The target is a heavy metal-binding domain-containing protein from Cellvibrionales.

Target sequence: MPFITDAQFADRTILRTIGVVQGSTVRSKSLPAELSSDHVTLPGAELVTFTADLSEARSQAVDRMKIQAFIQGANAVVSTHFNTSMIDLGATEILVYGTAVIVASPTI

Starting nanobody (VHH): QVQLVESGGGSVQAGGSLRLSCAASGSTFSDLLLGWYRQAPGKQRELVAAIFSSGITYYADFVKGRFTISRDNAKNTVYLQMNSLKPEDTAVYYCKAVLLVLRLGETRSDYWGQGTQVTVSS

Structure prediction before any mutation:
Amino acid sequence: MPFITDAQFADRTILRTIGVVQGSTVRSKSLPAELSSDHVTLPGAELVTFTADLSEARSQAVDRMKIQAFIQGANAVVSTHFNTSMIDLGATEILVYGTAVIVASPTI
Amino acid sequence: QVQLVESGGGSVQAGGSLRLSCAASGSTFSDLLLGWYRQAPGKQRELVAAIFSSGITYYADFVKGRFTISRDNAKNTVYLQMNSLKPEDTAVYYCKAVLLVLRLGETRSDYWGQGTQVTVSS
């Protein structure tokens, strides 16, 4: 199921607007963030474990949004937005939302 | 036009297993998003599981690892393996498909099977 941040596809026509769809996940901050290396660690170095976790969380939120679109009979999502929020107890929410639509490819 | 035919329903005792099948025709199978729904008498139809052509799967919270959705692209078939069945799983199970690829002039993106009855006795 394709999803885009723009309101329109370049190569497809929106036949019907269905409605808002969303997906979210909440992740614990309690990941082991042991910075065990003092060897030439530059300021601003990537926190690889956090990058991997947040990337997985975004993918999960997107999949949950796509499932809501599937429930509604949509085949695409447009006007997609991502939001990352800190909530109580140091948990992080990843939210994605967009507009579920039915699209068709133009006749060539 | 997509056609969906469910099979594999029946009666089992609690703790038993069933495997549902949904054979799809009338479209390229890789262009289908497929899912299983269920409807108990007097209740709303609810999503049980879905599988995308990429192999990504979704399960409703009530599944709790008891069910497994899979697809066989060679047979144009999606399966729902149901283990550790409970009386509350008693419902009509429906296959649903959503078309990823529509042509201009096509207005229908989703299709349903006729359903298969699952009955779980205590």

All structures and binding changes described here are computed predictions, not experimental observations.

The first candidate carries Ala50→Val in the binder's CDR2 (numbering runs sequentially along each chain), and predicted binding improves. Ala50 touches only target Phe70, whereas valine reaches both Phe70 and Ile67 on the same helix. Its two extra methyl groups probably fill space against this hydrophobic patch, outweighing the loss of contact between binder Val98 and target Gly73. Val50 goes into the working design.

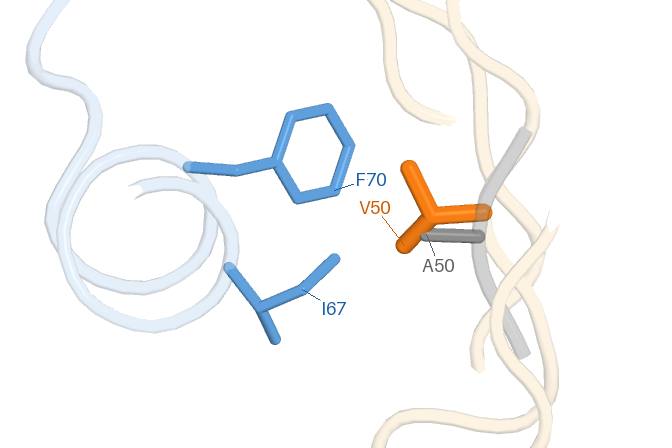
Ala50→Val beside target Ile67 and Phe70, with the old side chain in gray, the new one in orange and target residues in blue. Each close-up shows one of several predicted models, with close polar atoms joined by dashes; the discussion ignores those that don't recur across predictions.

The next candidate pairs Leu34→Asn in CDR1 with Phe52→Tyr in CDR2. Its modelled affinity is lower than the working design's. Position 34 only grazes target Phe70 either way, while Tyr52 keeps phenylalanine's contact with target Ile67 but loses Lys66. The added hydroxyl may fit poorly, or asparagine may disturb a position that usually faces the nanobody's core. Neither substitution is kept.

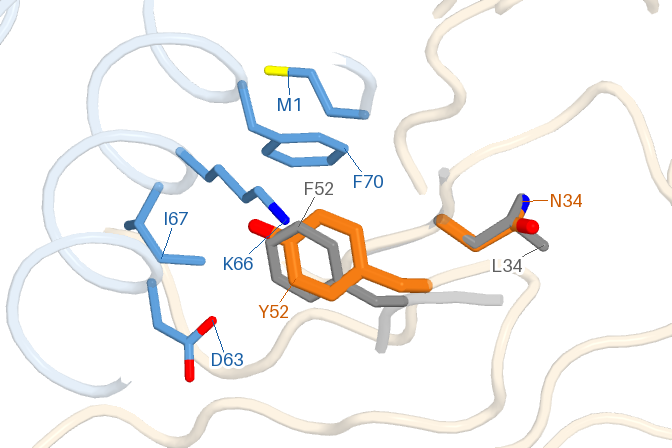
Phe52→Tyr and Leu34→Asn with target Met1, Asp63, Lys66, Ile67 and Phe70.

With Phe52→Ile and, in CDR3, Leu99→Asn, the binder is predicted to perform better than the working design. Isoleucine covers target Lys66 and Ile67 just as the ring does, with less bulk. Position 99 hydrogen-bonds to target Asn75 through its backbone, so that bond survives the change of side chain. Nearby, binder Leu100 and Ser109 gain contact with Asn75, while binder Leu102 leaves target Ile102. Either substitution could be contributing, and both are carried forward.

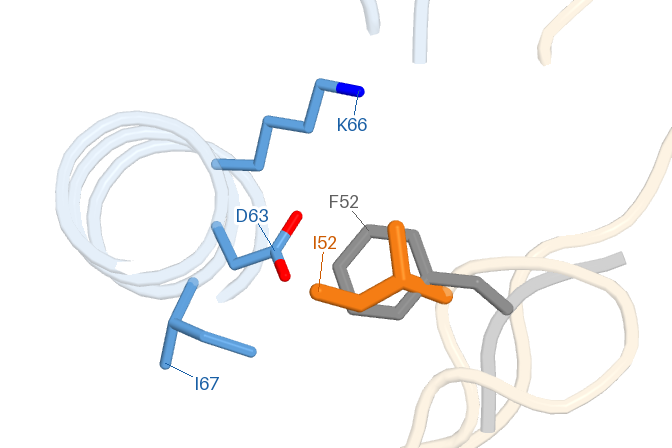
Phe52→Ile with target Asp63, Lys66 and Ile67.

After Gly35→Gln in CDR1 and Leu104→Met in CDR3, computed binding deteriorates sharply. The original residues make only glancing contact, Gly35 with target Phe70 and Leu104 with target Thr107. The candidate cannot be placed reliably on the target, so there are no new contacts to explain the drop. One possibility is that glutamine has no room where glycine sits.

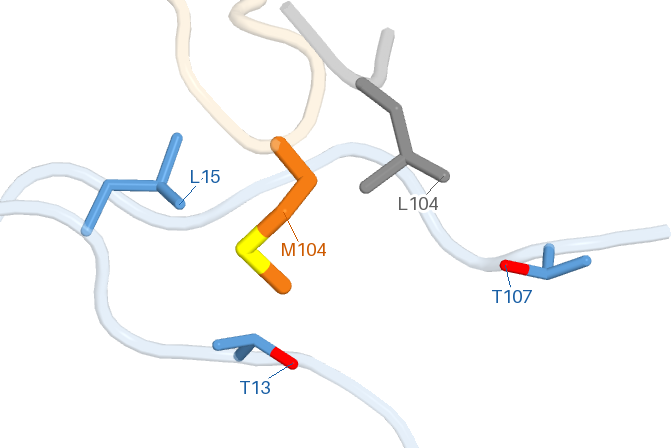
Leu104→Met with target Thr13, Leu15 and Thr107.

For the CDR3 pair Leu102→Asn and Ser109→Asn, expected affinity is far lower than the working design's. Binder Leu102 rests on target Ala104 and shares a backbone hydrogen bond with target Ser105. Binder Ser109 bonds to the backbone of target Gly73 and lies against Asn75. No dependable bound structure emerges with the asparagines, which may be too polar at 102, too large at 109, or both.

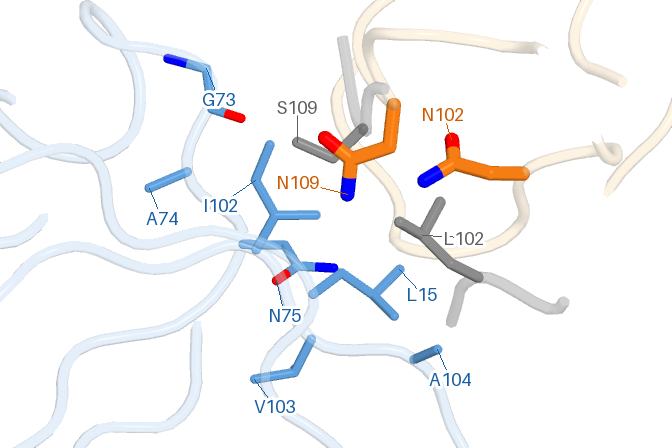
Ser109→Asn and Leu102→Asn laid onto the earlier design's pose, with target residues including Gly73, Asn75, Ile102 and Ala104.

The Leu102→Phe form performs much worse than the working design in the prediction. Where leucine sits against target Ala104, phenylalanine leaves the binding mode uncertain. Since this is a lone substitution, hydrophobicity is evidently not enough at 102, and a broad, rigid ring probably fits badly against this target strand.

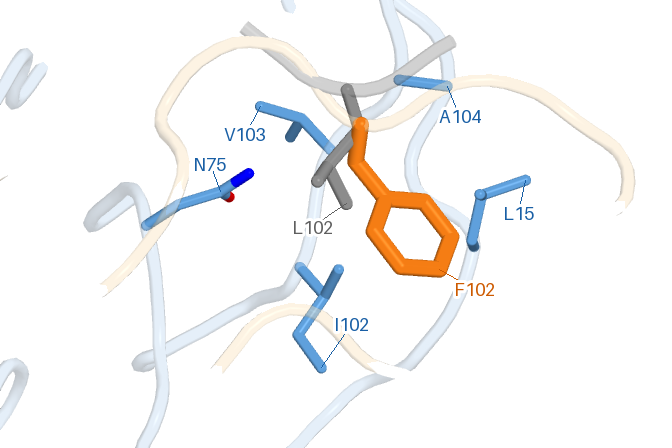
Leu102→Phe with target Leu15, Asn75, Ile102, Val103 and Ala104.

Following Leu33→His in CDR1 and Thr107→Val in CDR3, predicted binding weakens. Histidine retains leucine's contacts with target Met1 and Phe70 and adds a hydrogen bond to the Met1 backbone. However, binder position 107 loses its faint contact with target Ile102, and binder Ile52 comes away from target Lys66 and Ile67. The new bond apparently does not pay for the lost packing, and the working design stays as it is.

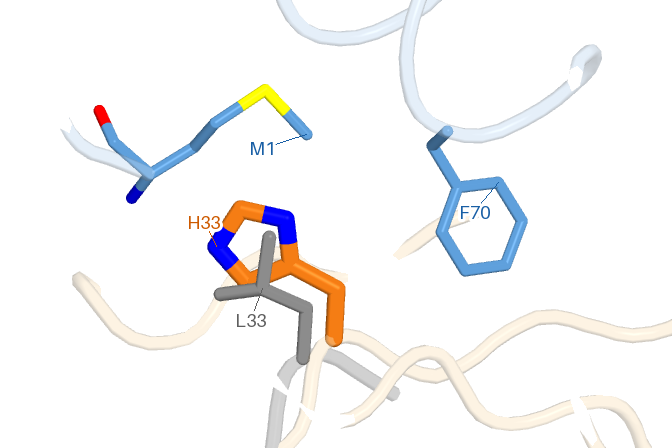
Leu33→His with target Met1 and Phe70.

The candidate with Leu100→Gly and Leu102→Gln has a much lower computed affinity than the working design. Leu100 lies against target Met1 and Asn75, while glycine merely brushes Asn75. Gln102 keeps the backbone bond to target Ser105 but gives up Ala104, and binder Ile52 loses target Lys66. This suggests that CDR3 needs side-chain packing as well as backbone pairing, though glycine may also make the loop too flexible.

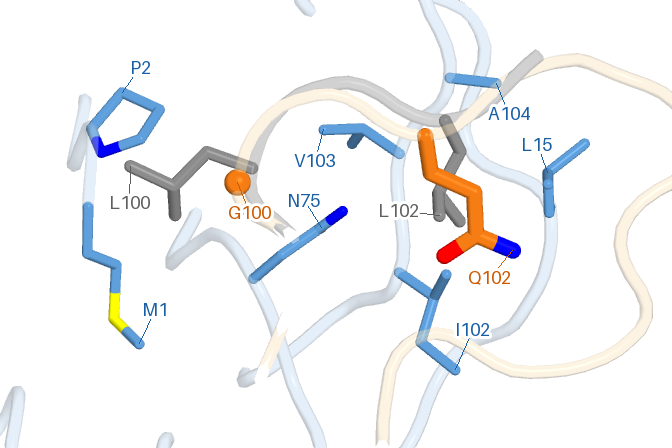
Leu102→Gln and Leu100→Gly with target residues including Met1, Asn75, Val103 and Ala104.

Carrying Ser54→Thr in CDR2 and Leu102→Ile, the binder is modelled to outperform the working design. Position 54 has no stable contact with the target before or after. Binder Ile102 keeps the Ala104 contact and the Ser105 backbone bond, and adds target Val103. Binder Leu104 also gains target Ala104, although Ile52 loses target Lys66. Isoleucine branches at its β-carbon and favors an extended backbone, which plausibly suits a loop running beside a target strand. Both substitutions join the working design.

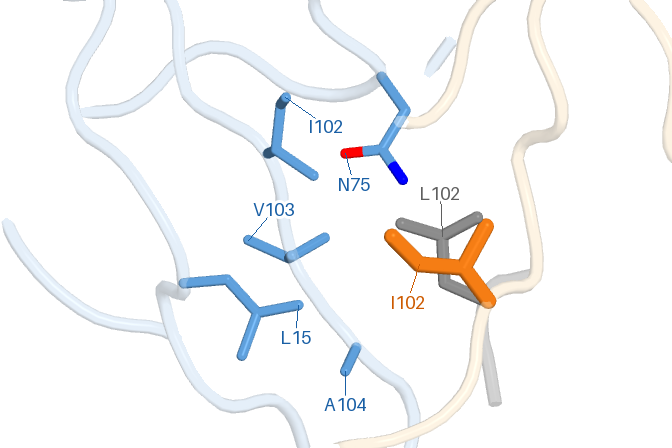
Leu102→Ile with target Leu15, Asn75, Ile102, Val103 and Ala104.

With Lys96→Phe and Val101→Phe in CDR3, predicted binding falls steeply. Lys96 lies along target Phe70 and hydrogen-bonds to the backbone of Phe70 and Ile71, near the end of the helix, where carbonyl groups tend to be available. Val101 has no lasting target contact. The candidate yields no trustworthy complex. Losing the lysine's bonds is a likely cause, since a phenyl ring cannot donate them, but Phe101 may share the blame.

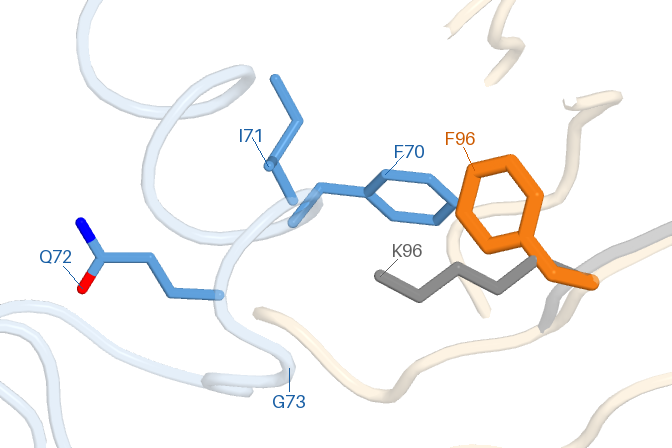
Lys96→Phe laid onto the earlier design's pose, with target Phe70, Ile71, Gln72 and Gly73.

For the reversion Ile102→Leu, modelled affinity is lower than the working design's. The backbone bond to target Ser105 remains, but packing against Val103 and Ala104 disappears, and binder Ser109 slips off target Asn75. Because Thr54 is still present, this comparison isolates a preference for isoleucine at 102. The two residues are isomers, so the difference presumably lies in shape.

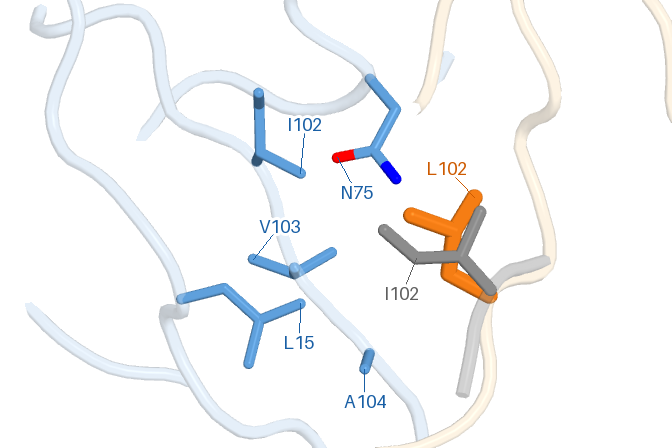
Binder Ile102→Leu with target Leu15, Asn75, Ile102, Val103 and Ala104.

Combining Ile56→Trp in CDR2 with Ile102→Leu gives a form expected to perform far worse than the working design. Ile56 normally rests against target Asp63, and binder Ile102 against target Val103 and Ala104. The replacements cannot be located with confidence. Leucine is already unfavorable alone, and the larger drop here suggests that the bulky indole adds a penalty.

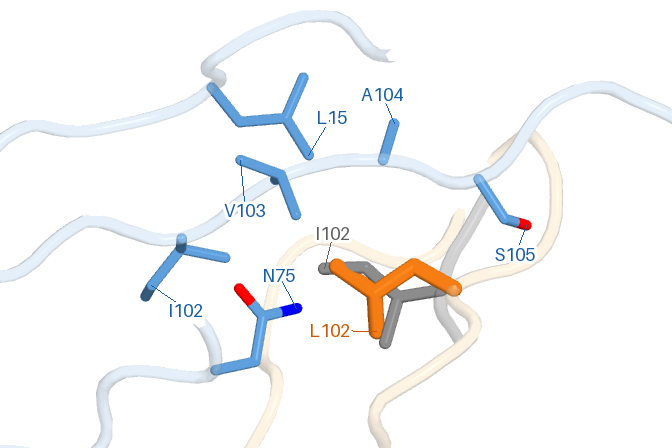
Binder Ile102→Leu with target residues including Val103, Ala104 and Ser105.

After the single reversion Ile52→Phe, computed binding deteriorates greatly. Phenylalanine touches both target Lys66 and Ile67, while isoleucine now touches only Ile67, so the contacts do not explain the result. The ring may crowd this part of the interface. Whatever the cause, Ile52 is favored in its own right and stays.

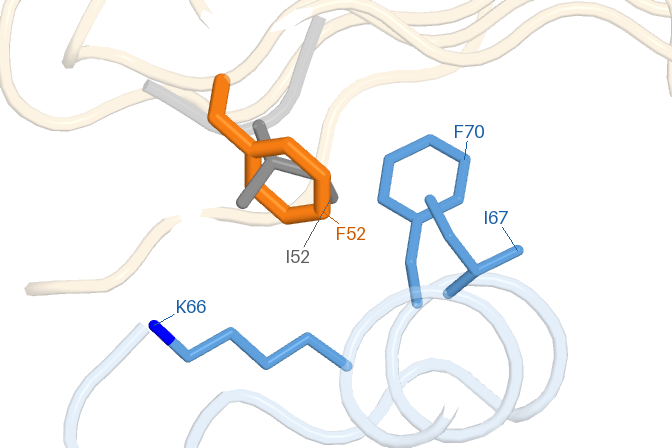
Ile52→Phe with target Lys66, Ile67 and Phe70.

When Ile52→Phe comes together with Ile56→Trp, predicted affinity is far below the working design's. The two isoleucines meet the target helix at Ile67 and Asp63, respectively, and the aromatic pair gives no reliable bound arrangement. Phe52 alone causes a large drop, so this says little about tryptophan itself.

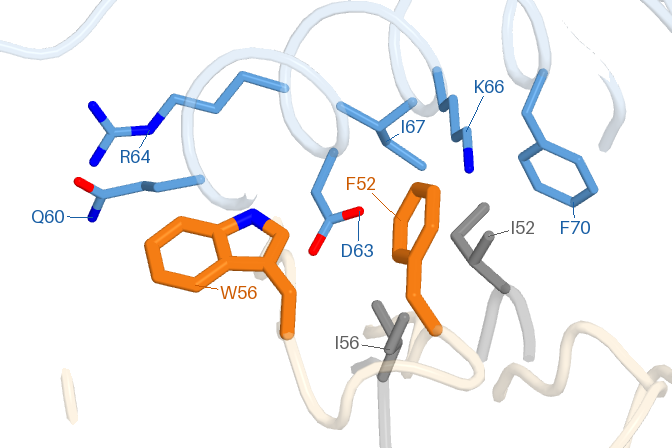
Ile52→Phe and Ile56→Trp with target Gln60, Asp63, Arg64, Lys66, Ile67 and Phe70.

The Leu100→Asn form is computed to perform worse than the working design. Leucine's packing against target Met1 and Asn75 gives way to light contacts with Met1, Pro2, Asn75, Val103 and Ser105. A polar amide skimming several residues seems a poor exchange for a well-seated nonpolar side chain, and Leu100 is retained.

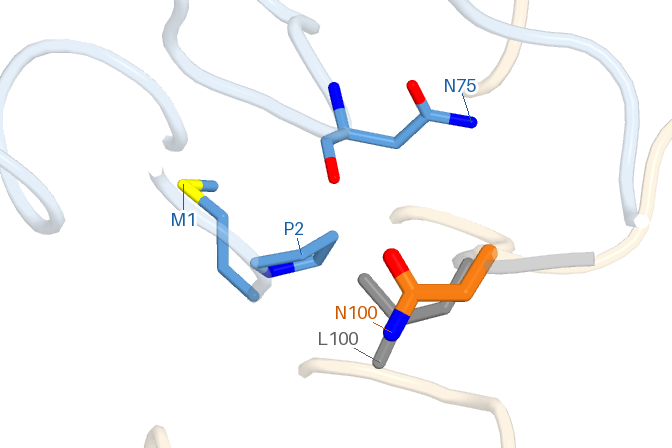
Leu100→Asn with target Met1, Pro2 and Asn75.

With Leu33→Ile in CDR1 and Glu106→Ala in CDR3, modelled binding becomes much weaker. Leu33 bridges target Met1 and Phe70, whereas Glu106 hardly reaches target Leu15. The new complex is too uncertain to read contacts from. Isoleucine's branching may spoil the fit at 33, but an effect of removing the glutamate's charge cannot be excluded. Neither substitution is adopted.

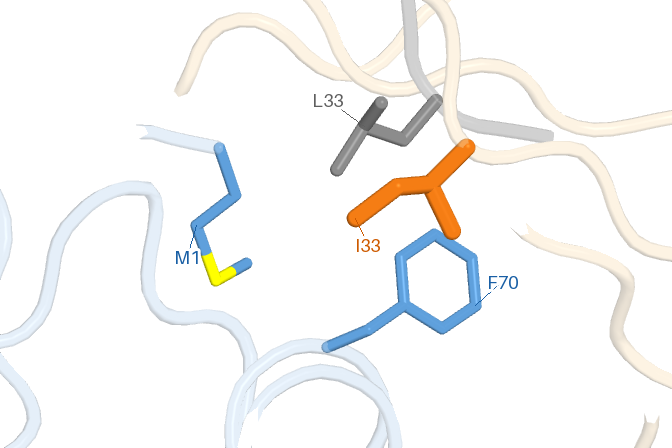
Leu33→Ile with target Met1 and Phe70.

The best design overall therefore carries Ala50→Val, Phe52→Ile, Ser54→Thr, Leu99→Asn and Leu102→Ile. It is predicted to bind far better than the starting nanobody, with moderate confidence in the modelled interface.

Final sequence: QVQLVESGGGSVQAGGSLRLSCAASGSTFSDLLLGWYRQAPGKQRELVAVIISTGITYYADFVKGRFTISRDNAKNTVYLQMNSLKPEDTAVYYCKAVNLVIRLGETRSDYWGQGTQVTVSS

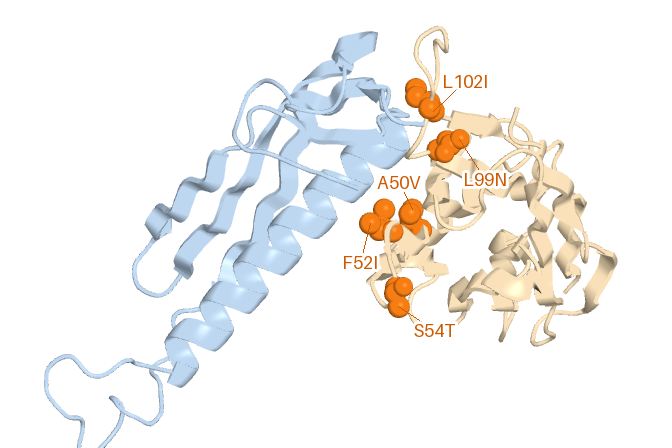
The whole final complex, with the target in pale blue, the binder in pale orange and side chains that differ from the start as orange spheres.

Against the target helix bearing Ile67, Phe70 and Ile71, the predictions favor a hydrophobic binder surface with compact, branched side chains in CDR2. Val50 and Ile52 are each supported by a single substitution, while Ile56 covers target Asp63. Binder Leu33, Tyr37, Leu47, Tyr58 and Val98 complete the surface, and Lys96 supplies hydrogen bonds to the end of the helix.

Along the target's strands, the predictions favor CDR3 backbone bonds, from binder 99 to target Asn75 and from binder 102 to target Ser105, backed by aliphatic packing. That means leucine at 100 against target Met1 and Asn75, and isoleucine at 102 against target Val103 and Ala104, with the small Ser109 bonding to target Gly73. Binder Thr54 and Asn99 are never tested alone, so their value is unknown.

The clearest things to avoid are phenylalanine at 52 or 102, leucine in place of isoleucine at 102, and asparagine at 100. Paired substitutions also cast doubt on polar residues at 102, added bulk at 35 or 56, and replacing Leu33 or Lys96. In these models, a well-shaped side chain tends to count for more than an extra contact or hydrogen bond.